Biochemist: An arginine, with several more around it, marks this site on elongation factor P from Erythrobacteraceae. Facing it is an 83-residue helical minibinder.

The target sequence is: MRKAFIFTVAAAQLAITPAQAQMLRTMPHGPYECALPGDASREAWLPQEKESFRIARASRYRNDQGRGTYILKGDELTFTAGPKNGEKLRRTGTNELRSINEDGSTGRLICVRVG

The starting binder is: SKELLRLAMENMLNEVIDEYAKKNGVKDKEKLKEEFLKFFKKENGYKLDFTEEKFVDAMEKAMKKFFGDFGKDFFNDFDSDSQ

Here is the predicted structure of the unmutated complex.
């Protein structure tokens, strides 16, 4: 029996080499506050507290509903476990992410590292 | 997807390995990674029924055990760790 089969149950769907996995990036640690653009004549931003999360070491995140993991490949962040599992964001700056709609189009939600 | 979860777990392991090696002066990170994988297999055997949640939990638990106090501190950062 091959010794890697325990990892390969989760890794049997490999699309990249181990070296490519080591090239993956992480977001700066800390809290991210998310908001929608507001009316230009009144509020600049409309906070979306339910969307907010905190990034920690080893590609981990949490919010008030639980914790999980994410992956950042290129500029696309995908939550891979936890309450936001399956949601996608695009990194638009060192401390900035923007939502990606299910159809792949750019969403209106913007999340920025605070603190 | 399970492919993306696998990549996330690999990235997690690589980051823990890098931080541990930096703090403790380990030169051969690949050997350290191989030793962890042997430990993970010993701890979890040939379990094939991992859900995504169970796999994340098993990996974190194994890293906490394998890396001792370093691992415990690494994975408690939501409680006490700040930028």
């Amino acid at each position: 029996m091959r010794k890697a089969f325990i990892f390969t149950v989760a890794a049997a769907q490999l699309a990249i080499t181990p070296a490519q996995a080591q090239m993956l990036r992480t977001m700066p640690h800390g809290p991210y506050e998310c908001a929608l653009p507001g009316d230009a004549s009144r509020e600049a931003w409309l906070p979306q507290e339910k969307e907010s999360f905190r990034i920690a070491r080893a590609s981990r995140y949490r919010n008030d509903q639980g914790r999980g993991t994410y992956i950042l490949k290129g500029d696309e962040l995908t939550f891979t476990a936890g309450p936001k599992n399956g949601e996608k964001l695009r990194r638009t700056g060192t401390n900035e992410l923007r939502s990606i709609n299910e159809d792949g189009s750019t969403g209106r939600l913007i999340c920025v590292r605070v603190g | 997807s399970k492919e993306l979860l696998r990549l996330a777990m690999e990235n997690m392991l690589n980051e823990v390995i890098d931080e541990y090696a930096k703090k403790n002066g380990v030169k051969d990170k690949e050997k350290l990674k191989e030793e962890f994988l042997k430990f993970f297999k010993k701890e979890n055997g040939y379990k094939l029924d991992f859900t995504e949640e169970k796999f994340v939990d098993a990996m974190e638990k194994a890293m906490k055990k394998f890396f001792g106090d370093f691992g415990k501190d690494f994975f408690n950062d939501f409680d006490s760790d700040s930028q």

Structural biologist: That is the target's Arg60, which initially touches the binder's Met12, Phe75 and Phe78 and forms a salt bridge with its Asp77. All structures and binding effects here are computed, not measured. Each mutant carries substitutions in the binder and is compared with the baseline, the best design so far.

Biochemist: How would you summarise the effect of Lys47Pro, Leu48Ile and Phe55Tyr?

Structural biologist: Enhanced predicted binding, so this becomes the baseline. None of the new residues holds a lasting contact, and the old Leu48 only grazes target Val9. The binder repositions, bringing its Glu53 against target Ala81 and taking its Met9 off target Thr69. The benefit may be indirect, through the binder's own shape.

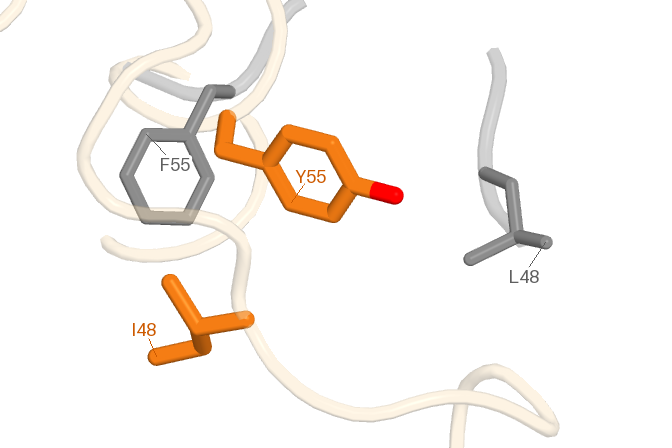
Leu48Ile and Phe55Tyr, with old side chains gray and new ones orange; target residues, blue in other close-ups, are too distant to appear. The close-ups each come from a single predicted structure, whose polar contacts are dashed; the text goes by what most predictions agree on, which may be fewer bonds.

Biochemist: What consequence do Glu15Trp, Asp57Gln and Phe75Gln have?

Structural biologist: Binding is predicted to weaken. Trp15 reaches target Met23, Leu24 and Thr26, but gives up the glutamate's hydrogen bond to the backbone of target Ala58. Gln57 loses the salt bridge to target Arg67, and Gln75 only brushes target Arg60. The new contacts in this shifted pose apparently cannot repay those losses.

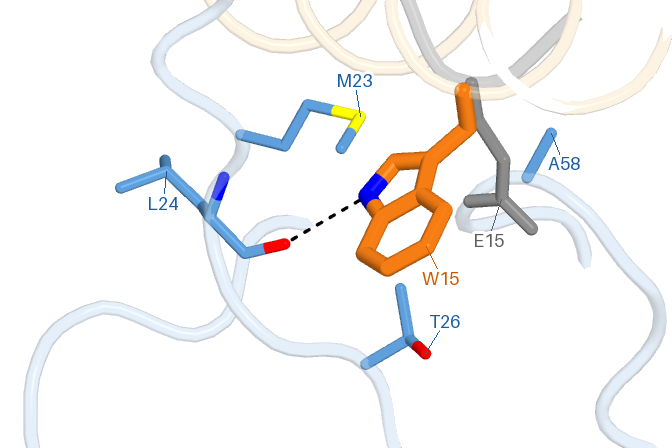
Glu15Trp with target Met23, Leu24, Thr26 and Ala58.

Biochemist: Do Leu4Ser, Glu53Met and Val56Leu make the binder less effective?

Structural biologist: Yes, far less, by prediction. Met53 still rests on target Ala81, but lacks the glutamate's hydrogen bonds to the target's Gly82 backbone and Asn85. Ser4 touches target Thr80 instead of Thr78, while Leu56 stays on target Thr69. Lost polar bonds and a smaller residue 4 are both plausible causes.

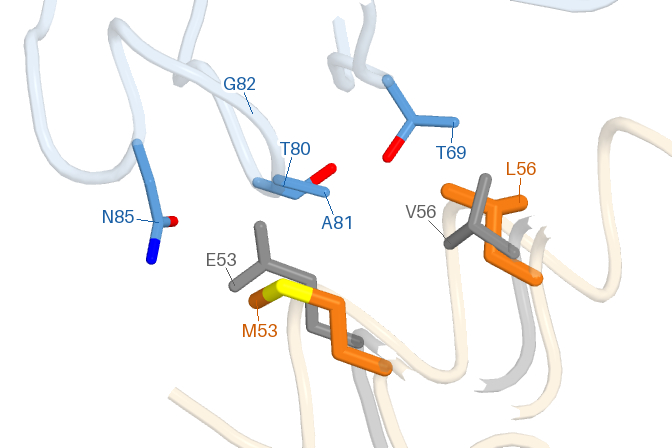
Glu53Met and Val56Leu with target Thr69, Thr80, Ala81, Gly82 and Asn85.

Biochemist: With Ala8Leu, Glu60Tyr and Phe74Glu, would binding get stronger?

Structural biologist: No, it is expected to weaken greatly, and no reliable arrangement emerges. In the baseline, Ala8 lies close to target Ile71 and Thr80, Glu60 pairs with target Arg67, and Phe74 leans on target Arg57 and Ala58. Crowding, a missing charge pair or lost aromatic packing could each contribute.

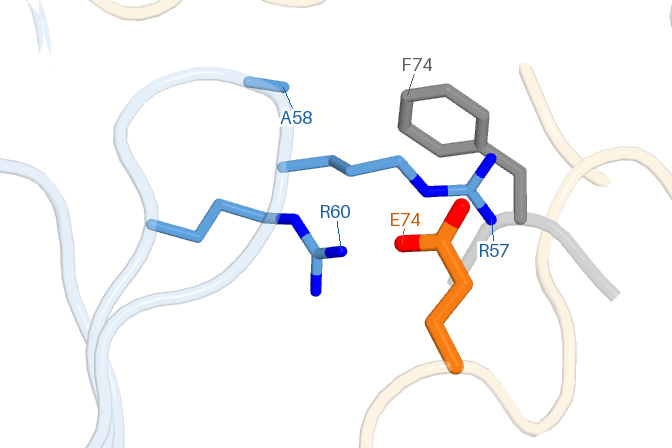
Phe74Glu, laid onto the baseline pose, with target Arg57, Ala58 and Arg60.

Biochemist: Would Leu4Glu, Leu5Tyr and Gly71Ser be a step backward?

Structural biologist: Yes, a large one in predicted binding, leaving the binder's placement uncertain. Its two leucines normally cover target Thr78 and Thr80, while Gly71 has no stable contact. Threonine methyl groups offer a small nonpolar surface that may suit leucine better than a charge or a broad ring.

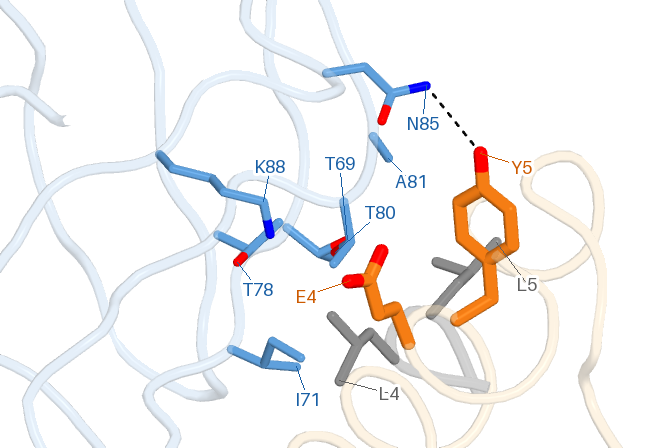
Leu4Glu and Leu5Tyr with target residues including Ile71, Thr78 and Thr80.

Biochemist: Would you expect Leu5Tyr, Val56His and Phe78Glu to destabilise the complex?

Structural biologist: Yes, it is predicted to be much less stable, with no dependable pose. The baseline's Phe78 sits among target Arg54, Ala56, Arg60, Tyr61, Arg62 and Arg67. Glutamate might seem suitable there, but arginines also have hydrocarbon stems that welcome nonpolar partners. Disturbing Leu5 on target Thr80, or Val56 on target Thr69, could matter too.

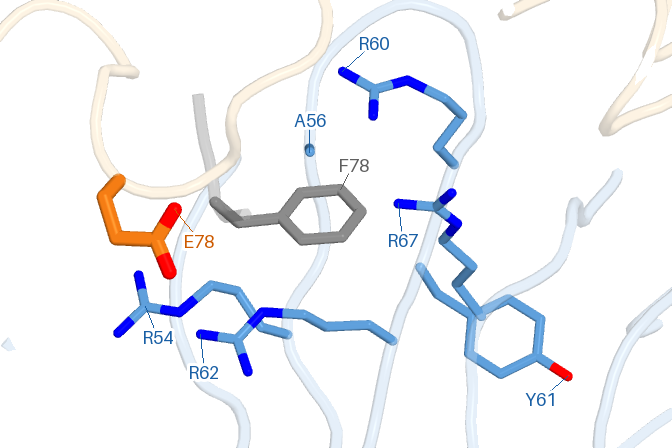
Phe78Glu, laid onto the baseline pose, with target Arg54, Ala56, Arg60, Tyr61, Arg62 and Arg67.

Biochemist: Sum up Phe74Gln, Phe75Gln and Ser82Asp for me.

Structural biologist: Reduced binding, as modelled. Gln74 loses the ring's packing against target Arg57 and Ala58, residue 75 moves from target Arg60 to Arg57, and Asp82 drops serine's hydrogen bond to target Arg62. The binder's Glu60 replaces its Asp77 in pairing with target Arg60, seemingly without making up the difference.

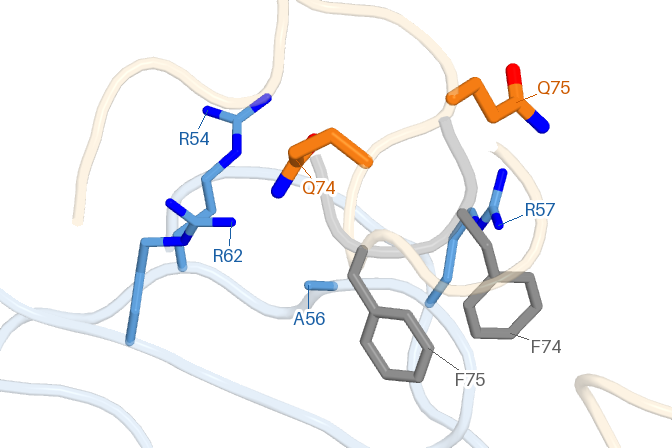
Phe74Gln and Phe75Gln with target Arg54, Ala56, Arg57 and Arg62.

Biochemist: What do Asn11Asp, Asp57Glu and Phe78Trp do to binding?

Structural biologist: It becomes much weaker in the prediction. Asp11 keeps the hydrogen bond to target Ser59, but Glu57 loses target Arg67 despite retaining its charge. Trp78 keeps most of phenylalanine's neighbours, though not target Arg54. The binder shifts and its Asp77 releases target Arg57 and Arg60, perhaps because the larger ring fits awkwardly.

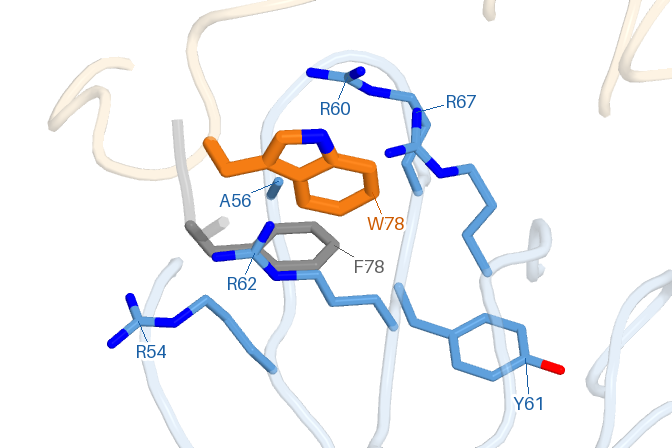
Phe78Trp with target Arg54, Ala56, Arg60, Tyr61, Arg62 and Arg67.

Biochemist: Is the binder less effective with Leu4Met, Glu53Tyr and Asp57Trp?

Structural biologist: Yes, predicted binding falls sharply, and the mutant cannot be placed with confidence. Aromatic rings replace the acids that bond to target Gly82, Asn85 and Arg67, probably sacrificing well-matched polar contacts. Any effect of methionine beside target Thr78 cannot be separated out.

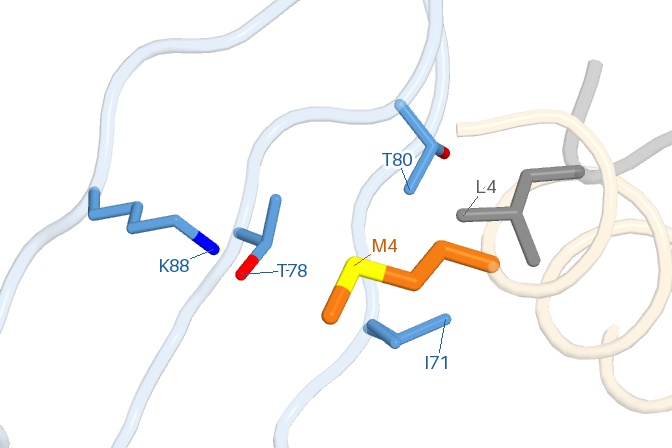
Leu4Met with target Ile71, Thr78, Thr80 and Lys88.

Biochemist: If the binder carried Asp77Trp and Phe78Trp, would it bind more strongly?

Structural biologist: No, it is predicted to bind more weakly. Trp77 lies against target Ala56, Arg60 and Arg62, forfeiting aspartate's salt bridge to Arg60 and hydrogen bond to the target's Arg57 backbone. In the altered pose, Trp78 retains only target Arg62. Adjacent tryptophans may be too bulky to settle here.

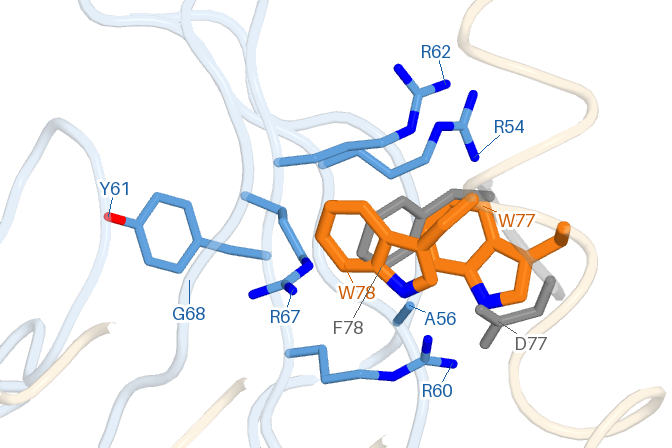
Asp77Trp and Phe78Trp with target residues including Ala56, Arg60 and Arg62.

Biochemist: Would Leu7Met, Asp57Glu and Ser82Asp set the binder back?

Structural biologist: Yes, computed binding worsens. Met7 keeps target Ile71 and adds Gln20, but Asp82 touches target Arg62 without serine's hydrogen bond. Glu57 again fails to pair with target Arg67, suggesting that length matters as well as charge. The binder also moves, drawing its Glu53 away from target Ala81 and Gly82.

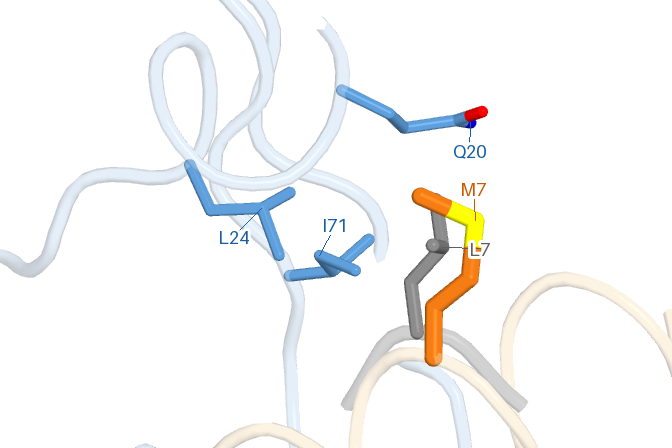
Leu7Met with target Gln20, Leu24 and Ile71.

Biochemist: Are Glu15Lys, Glu53Pro and Asp79Thr likely to destabilise the complex?

Structural biologist: Yes, severely, according to the prediction, which offers no trustworthy pose. In the baseline, Glu15 bonds to the backbone of target Ala58, Glu53 to target Gly82 and Asn85, and Asp79 to target Arg67. Removing those acids and adding lysine probably suits this positive surface poorly, and proline may distort the binder's third helix.

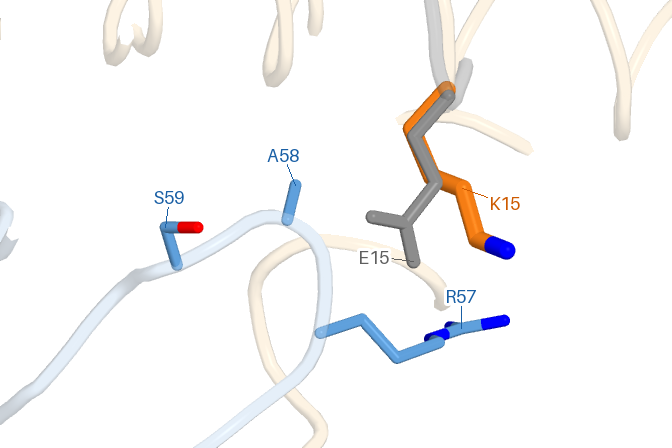
Glu15Lys with target Arg57, Ala58 and Ser59.

Biochemist: In brief, what follows from Leu4Val and Glu53Val?

Structural biologist: Greatly reduced predicted binding, with the binder's position unresolved. Valine may be too short to reach target Thr78 as Leu4 does, and its side chain cannot reproduce Glu53's hydrogen bonds to target Gly82 and Asn85. It also favors helices less than either original residue.

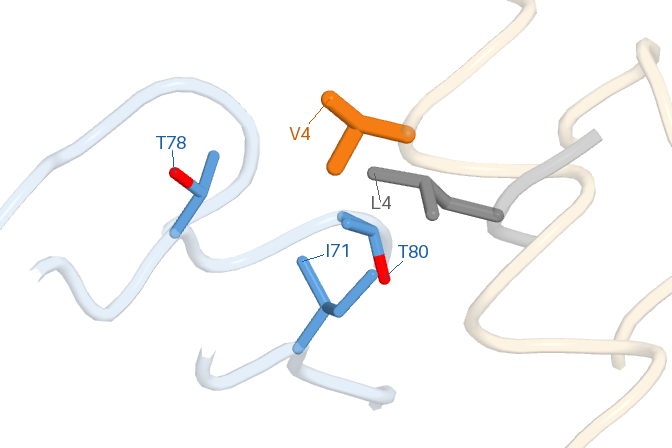
Leu4Val with target Ile71, Thr78 and Thr80.

Biochemist: What consequence do Glu10Leu, Lys22Ala and Phe78Leu have?

Structural biologist: Binding is predicted to strengthen, and this mutant becomes the baseline. Where Glu10 has no persistent partner, Leu10 meets target Leu14 and Ile16, a natural hydrophobic match. Leu78 preserves phenylalanine's contacts, so a ring seems unnecessary, and residue 22 stays off the target. The binder's Glu3, Arg6 and Phe50 also gain contacts with target Gln20, Gln13 and Leu14, respectively. Leu10 is a plausible contributor, but no mutant isolates it.

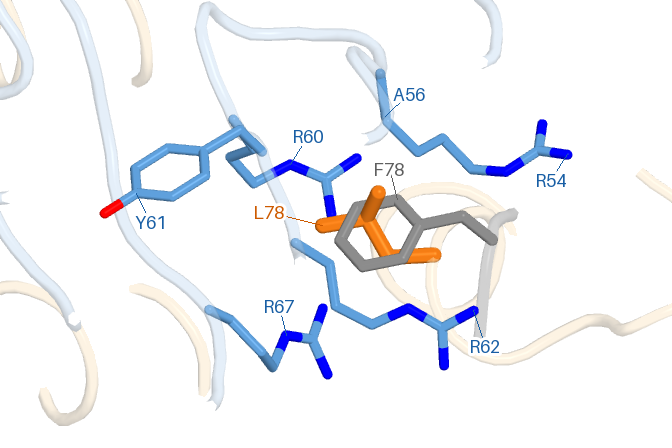
Phe78Leu with target Arg54, Ala56, Arg60, Tyr61, Arg62 and Arg67.

Biochemist: Do Arg6Thr and Met12Gln render the binder less effective?

Structural biologist: Yes, much less effective, as computed. The short Thr6 loses arginine's hydrogen bonds to the target backbone at Gln13 and Ala15. Gln12 gains a hydrogen bond to target Ala58 but lacks methionine's packing against target Arg60. As the pose changes, the recently gained contacts of binder Glu3 and Phe50 also disappear.

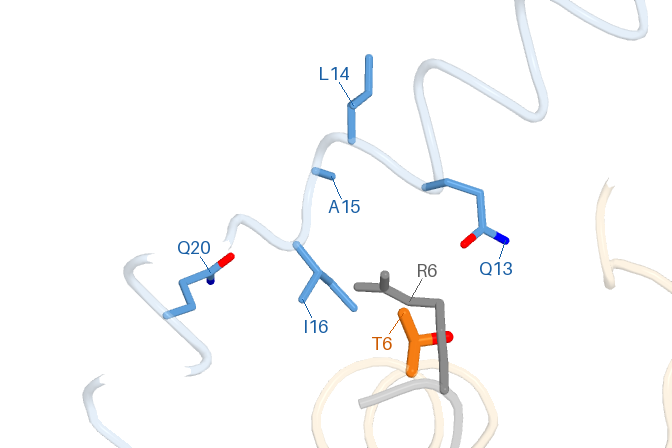
Arg6Thr with target Gln13, Leu14, Ala15, Ile16 and Gln20.

Biochemist: Would binding strengthen with Ala8Leu and Phe75Arg?

Structural biologist: No, it is expected to weaken drastically, with no convincing docking. Ala8 nestles against target Ile71 and Thr80, where leucine may not fit. Arg75 puts a positive charge where phenylalanine touches target Arg60. Both mutants containing Ala8Leu fare very poorly, though neither tests it alone.

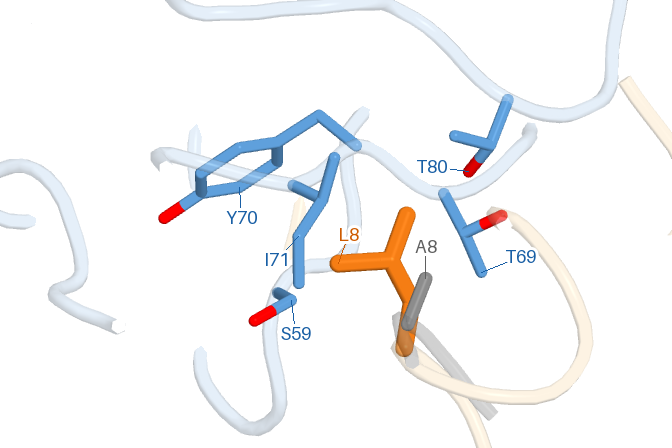
Ala8Leu, laid onto the baseline pose, with target Ser59, Thr69, Tyr70, Ile71 and Thr80.

Biochemist: Would Lys61Glu and Asn76Lys be a step backward?

Structural biologist: No, a predicted step forward, and both are kept. Neither position contacts the target consistently, before or after. Elsewhere, binder Asp57 and Glu60 gain salt bridges to target Arg60, and the binder's Asp77 backbone bonds to target Arg62, while its Asp73 and Phe74 lose backbone hydrogen bonds. Redistributed charge may encourage this, but the contacts do not establish why.

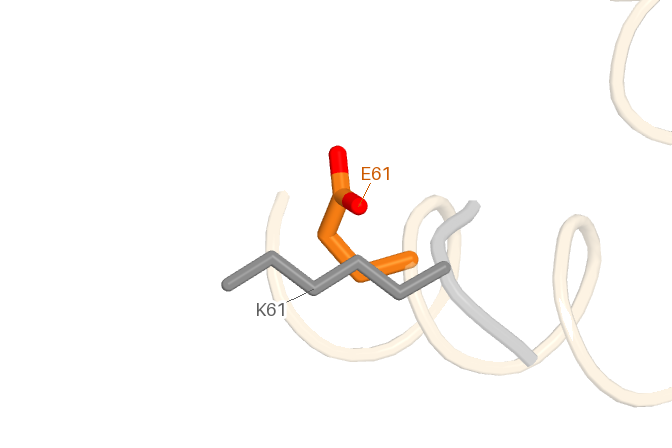
Lys61Glu, with no target residue near enough to be drawn.

Biochemist: Which design comes out best overall?

Structural biologist: This last baseline, predicted to bind far better than the start, with a confidently modelled interface. It carries Glu10Leu, Lys22Ala, Lys47Pro, Leu48Ile, Phe55Tyr, Lys61Glu, Asn76Lys and Phe78Leu.

Its sequence is: SKELLRLAMLNMLNEVIDEYAAKNGVKDKEKLKEEFLKFFKKENGYPIDFTEEKYVDAMEEAMKKFFGDFGKDFFKDLDSDSQ

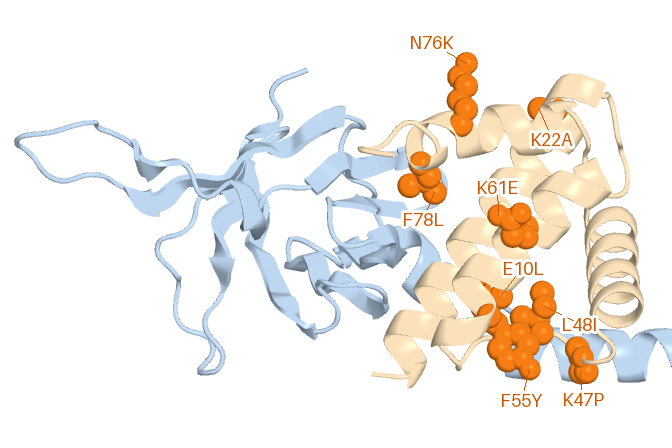
The whole final complex, target pale blue and binder pale orange, with side chains that differ from the start as orange spheres.

Biochemist: So what does this target want from a binder?

Structural biologist: The predictions favor a largely nonpolar face on the first helix: Leu4 and Leu5 against target Thr78 and Thr80, Leu7 and a small Ala8 against target Ile71, Leu10 on target Leu14 and Ile16, and Met12 on target Ala58 and Arg60. On the fourth helix, they favor Phe74 beside target Arg57, and leucine or phenylalanine at binder position 78 among the target's arginines.

Around that packing, they favor polar side chains of suitable reach: binder Arg6, Glu15 and Glu53 for hydrogen bonds to the target backbone, and binder Asp57, Glu60 and Asp79 for pairing with target Arg60 or Arg67.

Because the substitutions come in groups, these preferences are inferences. Still, the predictions favor avoiding extra bulk at binder positions 8 and 78, polar replacements at 74, 75 and 78, a longer acid at 57, and the loss of Leu4 or Glu53.